# Design review: a nanobody against ribosomal protein uL23

The target was large ribosomal subunit protein uL23 from Planctomycetota.

Target sequence: MTNLDRFYSIIRKPVLSEKATYDTGGRNAYHFRVPVDANKVEIKRAVEKLFNVKVTKVNTLTKRAKPVRRGWVSGTSQAWKRAMVTIAQGQTIEIL

Starting nanobody, numbered sequentially along the chain: EVQLVESGGGLVQAGGSLRLSCVASGIDIRDYAFAWYRQPPGNERDWVATIWDGLITKADSVKGRFTVSRDNAKNTLYLQMNSLEPEDTATYYCWDLPYQIWGQGTLVTVSS

Backbone model:
């Protein structure tokens, strides 16, 4: 229980709610936005704990921060990480 | 104090349907993960389904037959069970991940 807040902070929403991900070779992979400091072990554990599934693979890609402007103020977007999480055949994560 | 109260169980014929309810108090169902478990007579509890923030996973044995939903205004989770079979006979429990509280359970009996 000591890391429960961390688990809820790692997995928010799917980046892509895509049928194409489900259709590609039956891979059963899901994309999430995760914090840049999340590692593959943490992501696997969070998905398994929160959704009670078996994670077979985690691939990550860090997205660079980029400049943005909002009205009269300049800034940079927050860097973020995309995780592709593959779960065991026969399991799925549904989106309401 | 966190409480979970299940209802909706009963006797149903094979092939039938039931909808179970889990009313939560002391915890907001929108903020945390919740799960349905079941305990067949003489056996250990088996995981049935999990819901968190609109994302749902289900056990292989119930995929395509059971549907999870929620009513945020009533702070209530639902388990819609269709195409019921005798092996679905069990006491069904609602469980919350953050506090690990169980409800009292609701018995489902499926006759052949």
């Amino acid at each position: 229980m000591t890391n429960l807040d961390r688990f809820y902070s790692i997995i928010r929403k799917p980046v892509l709610s895509e049928k194409a991900t489900y259709d590609t070779g039956g891979r059963n992979a899901y994309h999430f936005r995760v914090p840049v400091d999340a590692n593959k072990v943490e992501i696997k554990r969070a998905v398994e704990k929160l959704f009670n599934v078996k994670v077979t693979k985690v691939n990550t890609l860090t997205k660079r921060a980029k400049p943005v402007r909002r009205g009269w103020v300049s800034g940079t977007s927050q860097a973020w990480k995309r995780a592709m999480v593959t779960i065991a055949q026969g399991q799925t994560i549904e989106i309401l | 104090e966190v409480q979970l109260v299940e209802s909706g169980g009963g006797l149903v014929q094979a092939g039938g349907s039931l909808r179970l309810s889990c009313v939560a108090s002391g915890i907001d169902i929108r903020d945390y993960a919740f799960a349905w478990y079941r305990q067949p007579p003489g056996n250990e509890r088996d995981w049935v389904a999990t819901i968190w923030d609109g994302l749902i996973t289900k056990a292989d044995s119930v995929k395509g037959r059971f549907t999870v939903s929620r009513d945020n205004a009533k702070n209530t989770l639902y388990l819609q069970m269709n195409s019921l079979e005798p092996e679905d006979t069990a006491t069904y429990y609602c469980w919350d991940l953050p506090y690990q509280i169980w409800g009292q359970g609701t018995l489902v009996t499926v006759s052949s």

All structures and binding effects here were computed, and none was measured experimentally.

## W52Y/I56T/P98K

W52Y/I56T/P98K ranked far higher than the starting design and became the template. In CDR2, Y52 kept the tryptophan's packing against target Y8, I11, L50 and F51, traded R12 for P14, and added a hydrogen bond to the I11 backbone. T56 preserved the backbone pairing with target E94. In CDR3, where proline had only grazed the target, K98 formed a salt bridge with D5 and lay against Y8. The new polar bonds plausibly helped, although no mutation was tested alone.

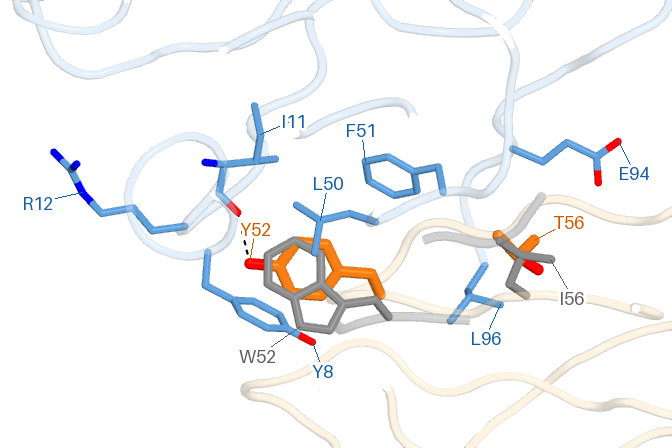
W52Y and I56T near target Y8, I11, L50, F51, E94 and L96, with old side chains gray, new ones orange and target residues blue. Dashes in these pictures mark polar contacts in a single prediction; a bond that most other predictions lack is treated as absent in the text.

## A33S/G54D

The modelled interface improved with A33S/G54D, and both mutations were carried forward. S33 in CDR1 retained alanine's backbone hydrogen bond to target Y8, while also touching L50 and bonding to its backbone. D54 paired with the target L96 backbone just as glycine had. The added hydroxyl at 33 offered the more visible explanation, though the effects were not separated.

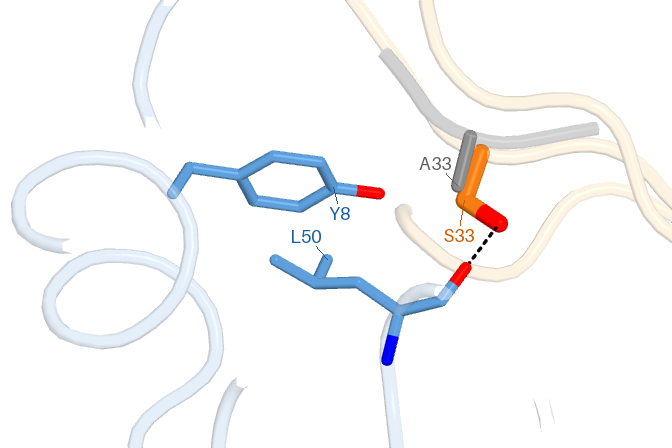
A33S beside target Y8 and L50.

## Y52E/T56D/T57E

Y52E/T56D/T57E ranked far below the template. No reliable binding pose emerged. In the template, Y52 lay among largely nonpolar target side chains, T56 bordered acidic E94, and T57 rested on V53 and I93. Carboxylates at these sites probably risked both buried charge and repulsion.

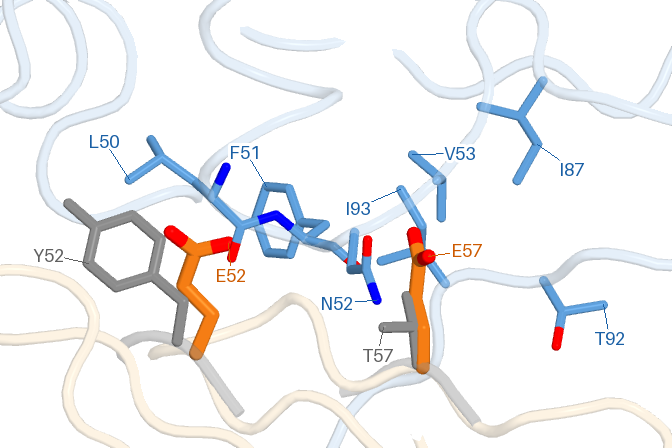
Y52E and T57E overlaid on the template's pose, near target L50, F51, V53 and I93.

## Y32R/S33T/L55F

With Y32R/S33T/L55F, the modelled interface deteriorated sharply. R32 still lay against target Y8, and T33 kept serine's hydrogen bonds but stopped packing against L50. F55 occupied leucine's hydrophobic site, gaining target F32 and losing L16, while binder Y52 and D53 both lost touch with target P14. The larger ring may have displaced its neighbours in CDR2, but the CDR1 mutations could also have contributed.

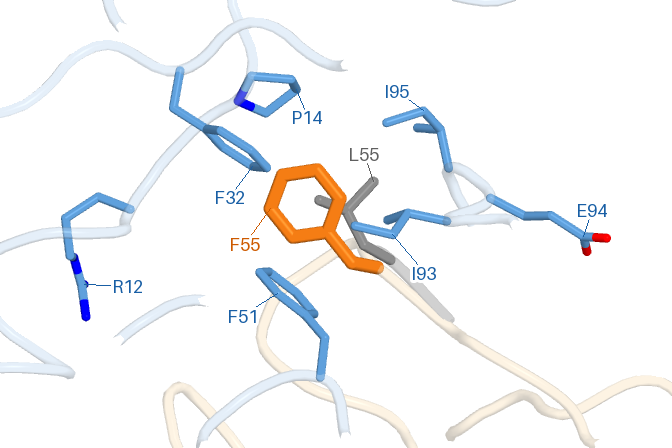
L55F among target P14, F32, F51, I93 and I95.

## S33F/T56V/Q100R

S33F/T56V/Q100R ranked much worse than the template. F33 packed against target Y8 and L50 but made neither of serine's hydrogen bonds, and binder Y52 lost its packing on target I11 and P14. V56 maintained the backbone pairing with target E94. R100 replaced a glancing contact with a salt bridge to target D5, which apparently could not offset the losses.

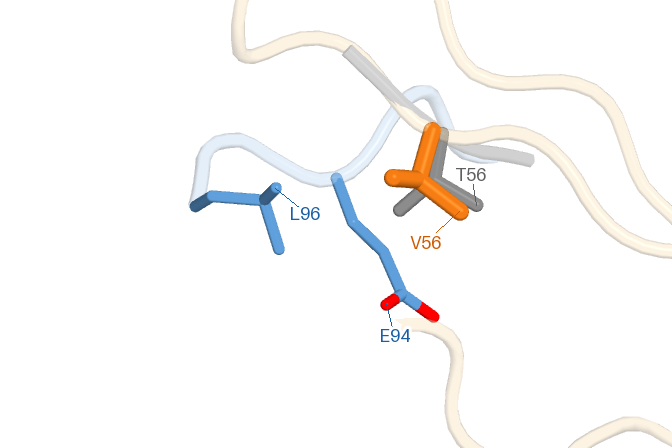
T56V beside target E94 and L96.

## F34M/K58R

F34M/K58R left the ranking essentially unchanged, so the template stayed. Neither residue at 34 made steady contact with the target. R58 reproduced lysine's salt bridge to target E94, suggesting that either positive side chain could serve there.

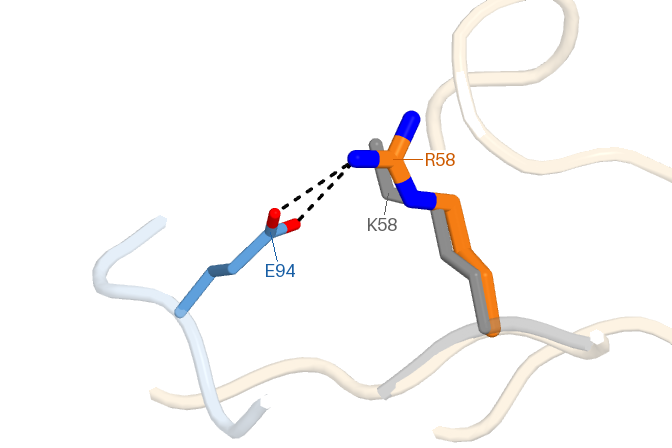
K58R beside target E94.

## Y52K/D54G

A far lower ranking followed Y52K/D54G. K52 still reached target Y8, L50 and F51, but lost tyrosine's contacts with I11 and P14, including the hydrogen bond. G54 kept the backbone pairing with target L96. Since glycine had been present in the first mutant, the likelier problem was replacing a broad aromatic ring with a flexible, charged chain. Reverting 54 may have added to the cost.

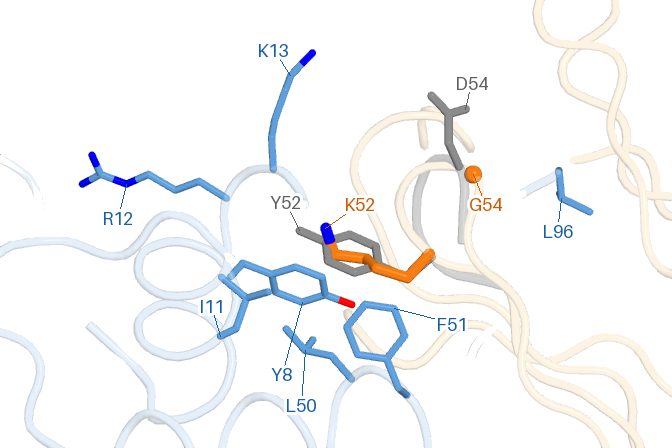
Y52K and D54G near target Y8, I11, L50, F51 and L96.

## Y32F/L55A/L97F

Y32F/L55A/L97F ranked far worse, and the model could not place it reliably on the target. L55 had filled the space among target P14, L16, F51, I93 and I95, most of which alanine would leave empty. That was a plausible cause, but the mutant also removed a hydroxyl beside target Y8 and enlarged the residue facing L4, K49 and L50.

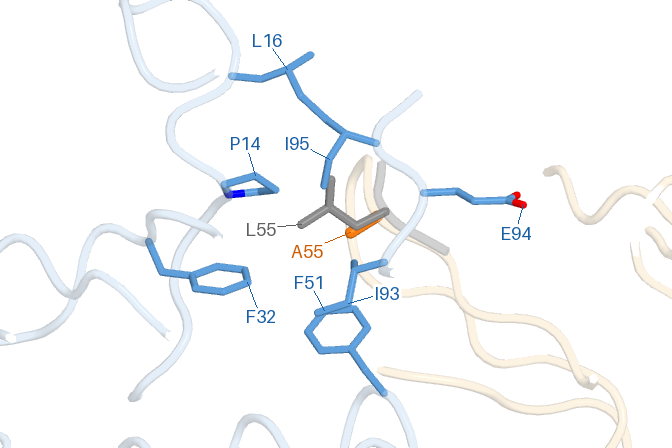
L55A among target P14, L16, F51, I93 and I95.

## D31L/S33R/L55F

The modelled interface deteriorated greatly under D31L/S33R/L55F. L31, like aspartate, only brushed target Y8. R33 retained serine's hydrogen bonds and added one to the target K49 backbone. F55 lost target L16 and F51, and binder Y52 and D53 again came away from P14. That recurring loss suggested that phenylalanine fitted this site less well than leucine.

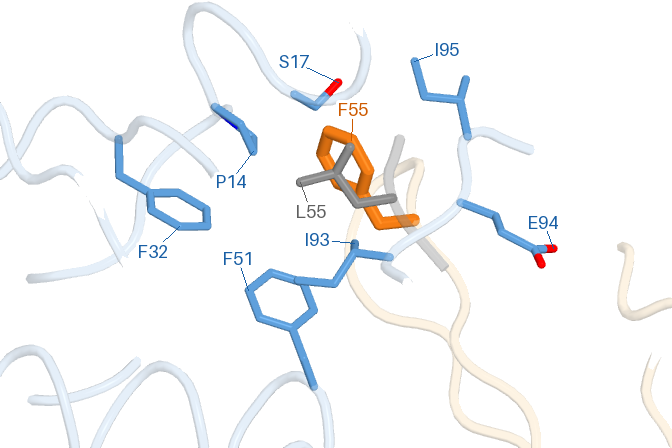
L55F near target P14, F32, F51, I93 and I95.

## S33N/T56I/T57V

S33N/T56I/T57V fell far below the template, with no dependable pose. I56 merely restored the starting residue, while N33 changed the group facing target L50. V57 kept threonine's shape but lacked the hydroxyl available to bond with the target F51 backbone. Losing that bond may have mattered, although N33 could not be excluded.

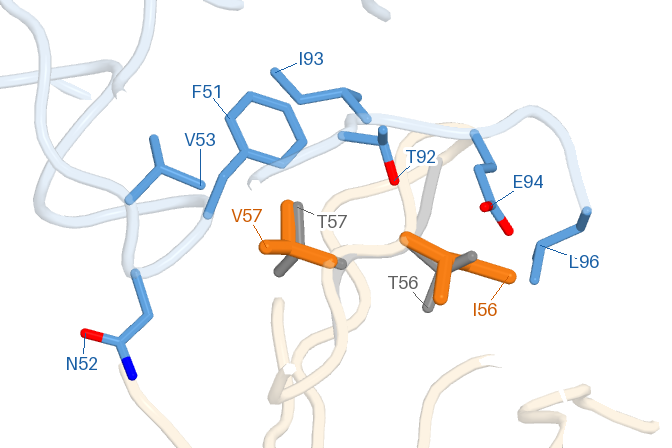
T57V and T56I superimposed on the template's pose, near target F51, V53, I93, E94 and L96.

## Y32F/D54I/T56P

Y32F/D54I/T56P also ranked much lower and yielded no trustworthy complex. Binder positions 54 and 56 had paired backbone to backbone with target L96 and E94. Proline has no amide hydrogen and restricts the backbone, so P56 could have disrupted this pairing. The effects of I54 and of binder F32 remained unresolved.

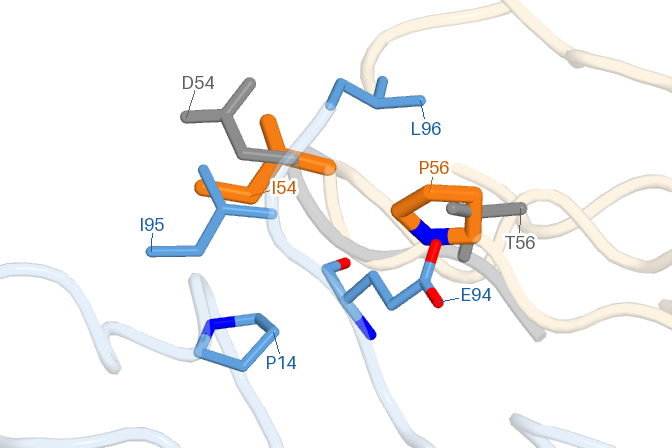
T56P and D54I laid onto the template's pose, near target P14, E94, I95 and L96.

## L55V/T57S/L97Y

The ranking was far worse for L55V/T57S/L97Y, whose pose was uncertain. Valine shortened the side chain reaching toward target P14, F51 and I95, and serine removed a methyl group near V53 and I93. Tyrosine added bulk where leucine had met target L4, K49 and L50. Even these modest CDR2 truncations may have loosened the packing, though Y97 could equally have interfered.

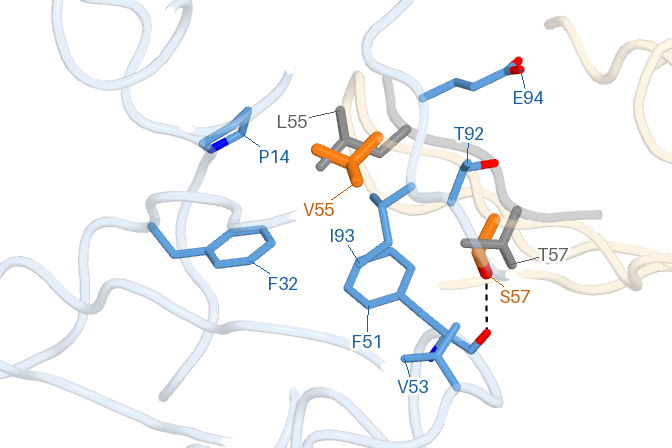
L55V and T57S near target P14, F32, F51, V53 and I93.

## F34M/D53L/Y99H

F34M/D53L/Y99H ranked higher and became the new template. D53 had touched only target P14, whereas L53 spread across I11, R12 and P14. Binder D54 gained packing on target L96 and L55 reached target F32, although Y52 gave up P14. Neither 34 nor 99 contacted the target steadily, before or after, and F34M had appeared in a neutral mutant. The broader nonpolar contact at 53 was therefore the likeliest contributor.

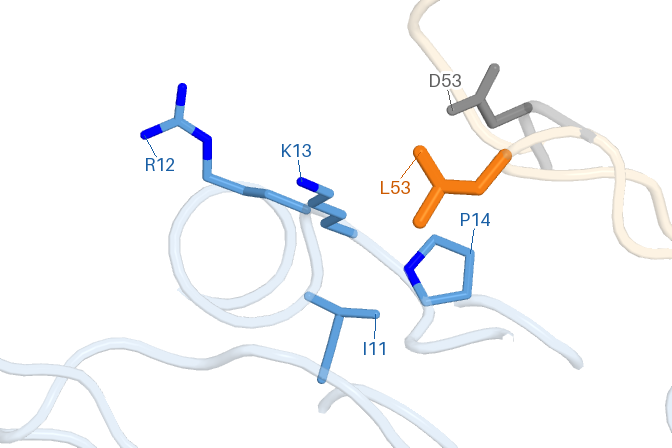
D53L against target I11, R12, K13 and P14.

## T50V/L97G

T50V/L97G made the modelled interface deteriorate. V50 packed against target F51 as threonine had. G97 made a backbone hydrogen bond to target Y8 but gave up leucine's packing against L4, K49 and L50. Binder Q100 picked up target L4, which apparently did not replace the missing side chain.

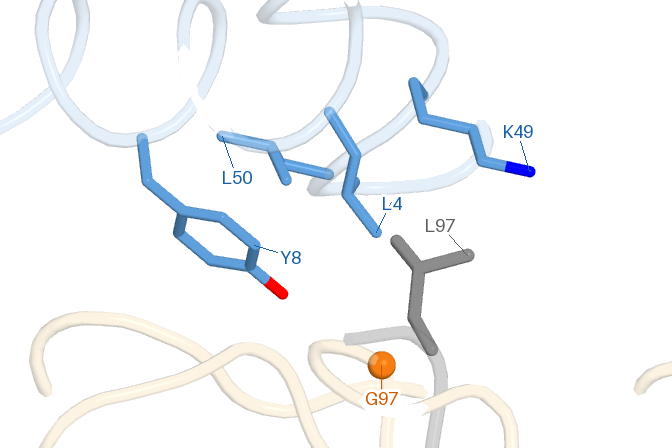
L97G near target L4, Y8, K49 and L50.

## S33R/L53I/K98R

S33R/L53I/K98R ranked worse than the template. R33 and R98 preserved their predecessors' contacts, including the salt bridge from 98 to target D5. I53 left target I11 and gained K13 and F51. Elsewhere, binder T50, D54 and L97 lost packing on target F51, L96 and L50, respectively. These scattered shifts suggested a poorer fit without identifying a single cause.

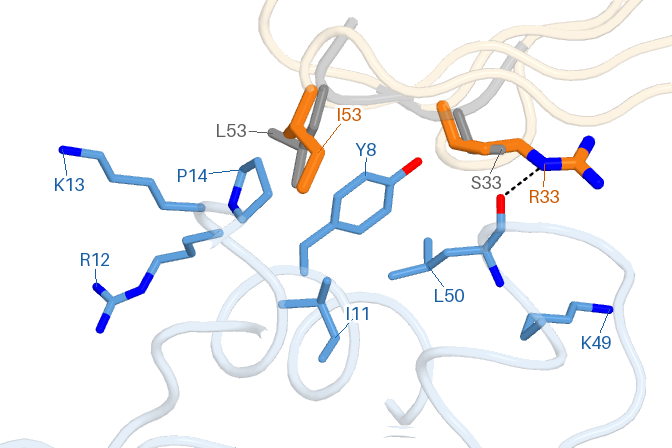
L53I and S33R near target Y8, I11, R12, K13, P14 and L50.

## I29V/D54E/K58R

With I29V/D54E/K58R the ranking held roughly level, and the template was kept. Position 29 made no lasting target contact in either form. E54 retained aspartate's backbone bond and packing with target L96, and R58 again formed the salt bridge to E94. Each conservative exchange left the existing contacts intact.

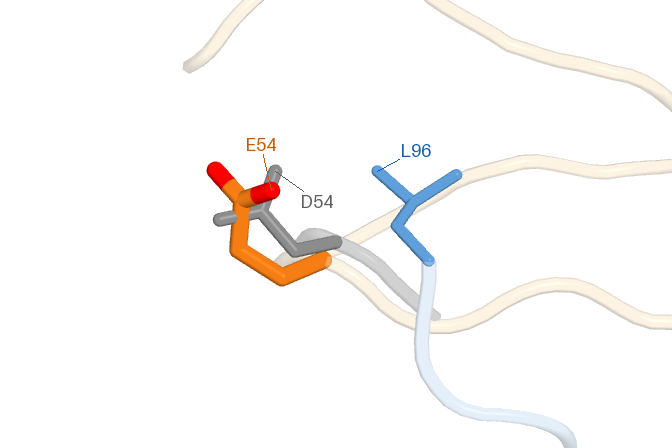
D54E beside target L96.

## S33K/K58H

S33K/K58H ranked about the same as the template and was not adopted. K33 kept the backbone bond to target Y8 and exchanged the hydrogen bond to L50 for bonds to N52 and the K49 backbone. H58 replaced the salt bridge to target E94 with a hydrogen bond. Binder W47, T50 and T56 gained hydrogen bonds too, while L97 lost target L50. The added polar contacts brought no net predicted benefit.

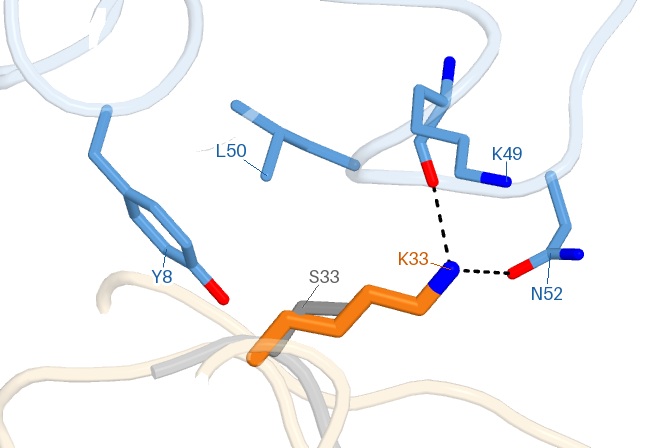
S33K near target Y8, K49, L50 and N52.

## The resulting design

The best design carried A33S/F34M/W52Y/D53L/G54D/I56T/P98K/Y99H. It ranked far higher than the starting nanobody, and its interface was predicted with confidence.

Final sequence: EVQLVESGGGLVQAGGSLRLSCVASGIDIRDYSMAWYRQPPGNERDWVATIYLDLTTKADSVKGRFTVSRDNAKNTLYLQMNSLEPEDTATYYCWDLKHQIWGQGTLVTVSS

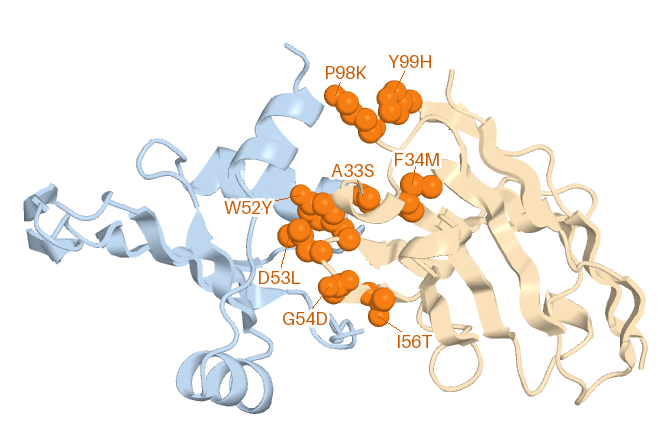
The whole final complex, with the target pale blue, the binder pale orange and side chains that differ from the start as orange spheres.

## What the predictions favor

The predictions favored a CDR2 that combined nonpolar packing with backbone pairing. Binder Y52 covered target Y8, L50 and F51 and bonded to the I11 backbone, while L53 covered I11, R12 and P14. L55 sat among target P14, F32, F51, I93 and I95, and T57 bonded to the F51 backbone while touching V53 and I93. Every mutant that replaced L55 or T57 ranked far lower, though each carried other mutations too. Binder positions 54 and 56 paired with target L96 and E94 through their backbones, with aspartate or glutamate acceptable at 54.

Along the target's helices, the models favored serine at binder 33 for hydrogen bonding, leucine at 97 for packing against L4, K49 and L50, and lysine at 98 opposite D5. Lysine at 33 also appeared tolerable, as did lysine, arginine or histidine at 58 opposite target E94.

The changes to avoid, as inferred from these combined mutants, were charge at binder 52, acids at 56 and 57, proline at 56, a smaller or aromatic residue at 55, phenylalanine at 33 and glycine at 97. Extra hydrogen bonds or salt bridges did not raise the ranking when they came with lost nonpolar packing.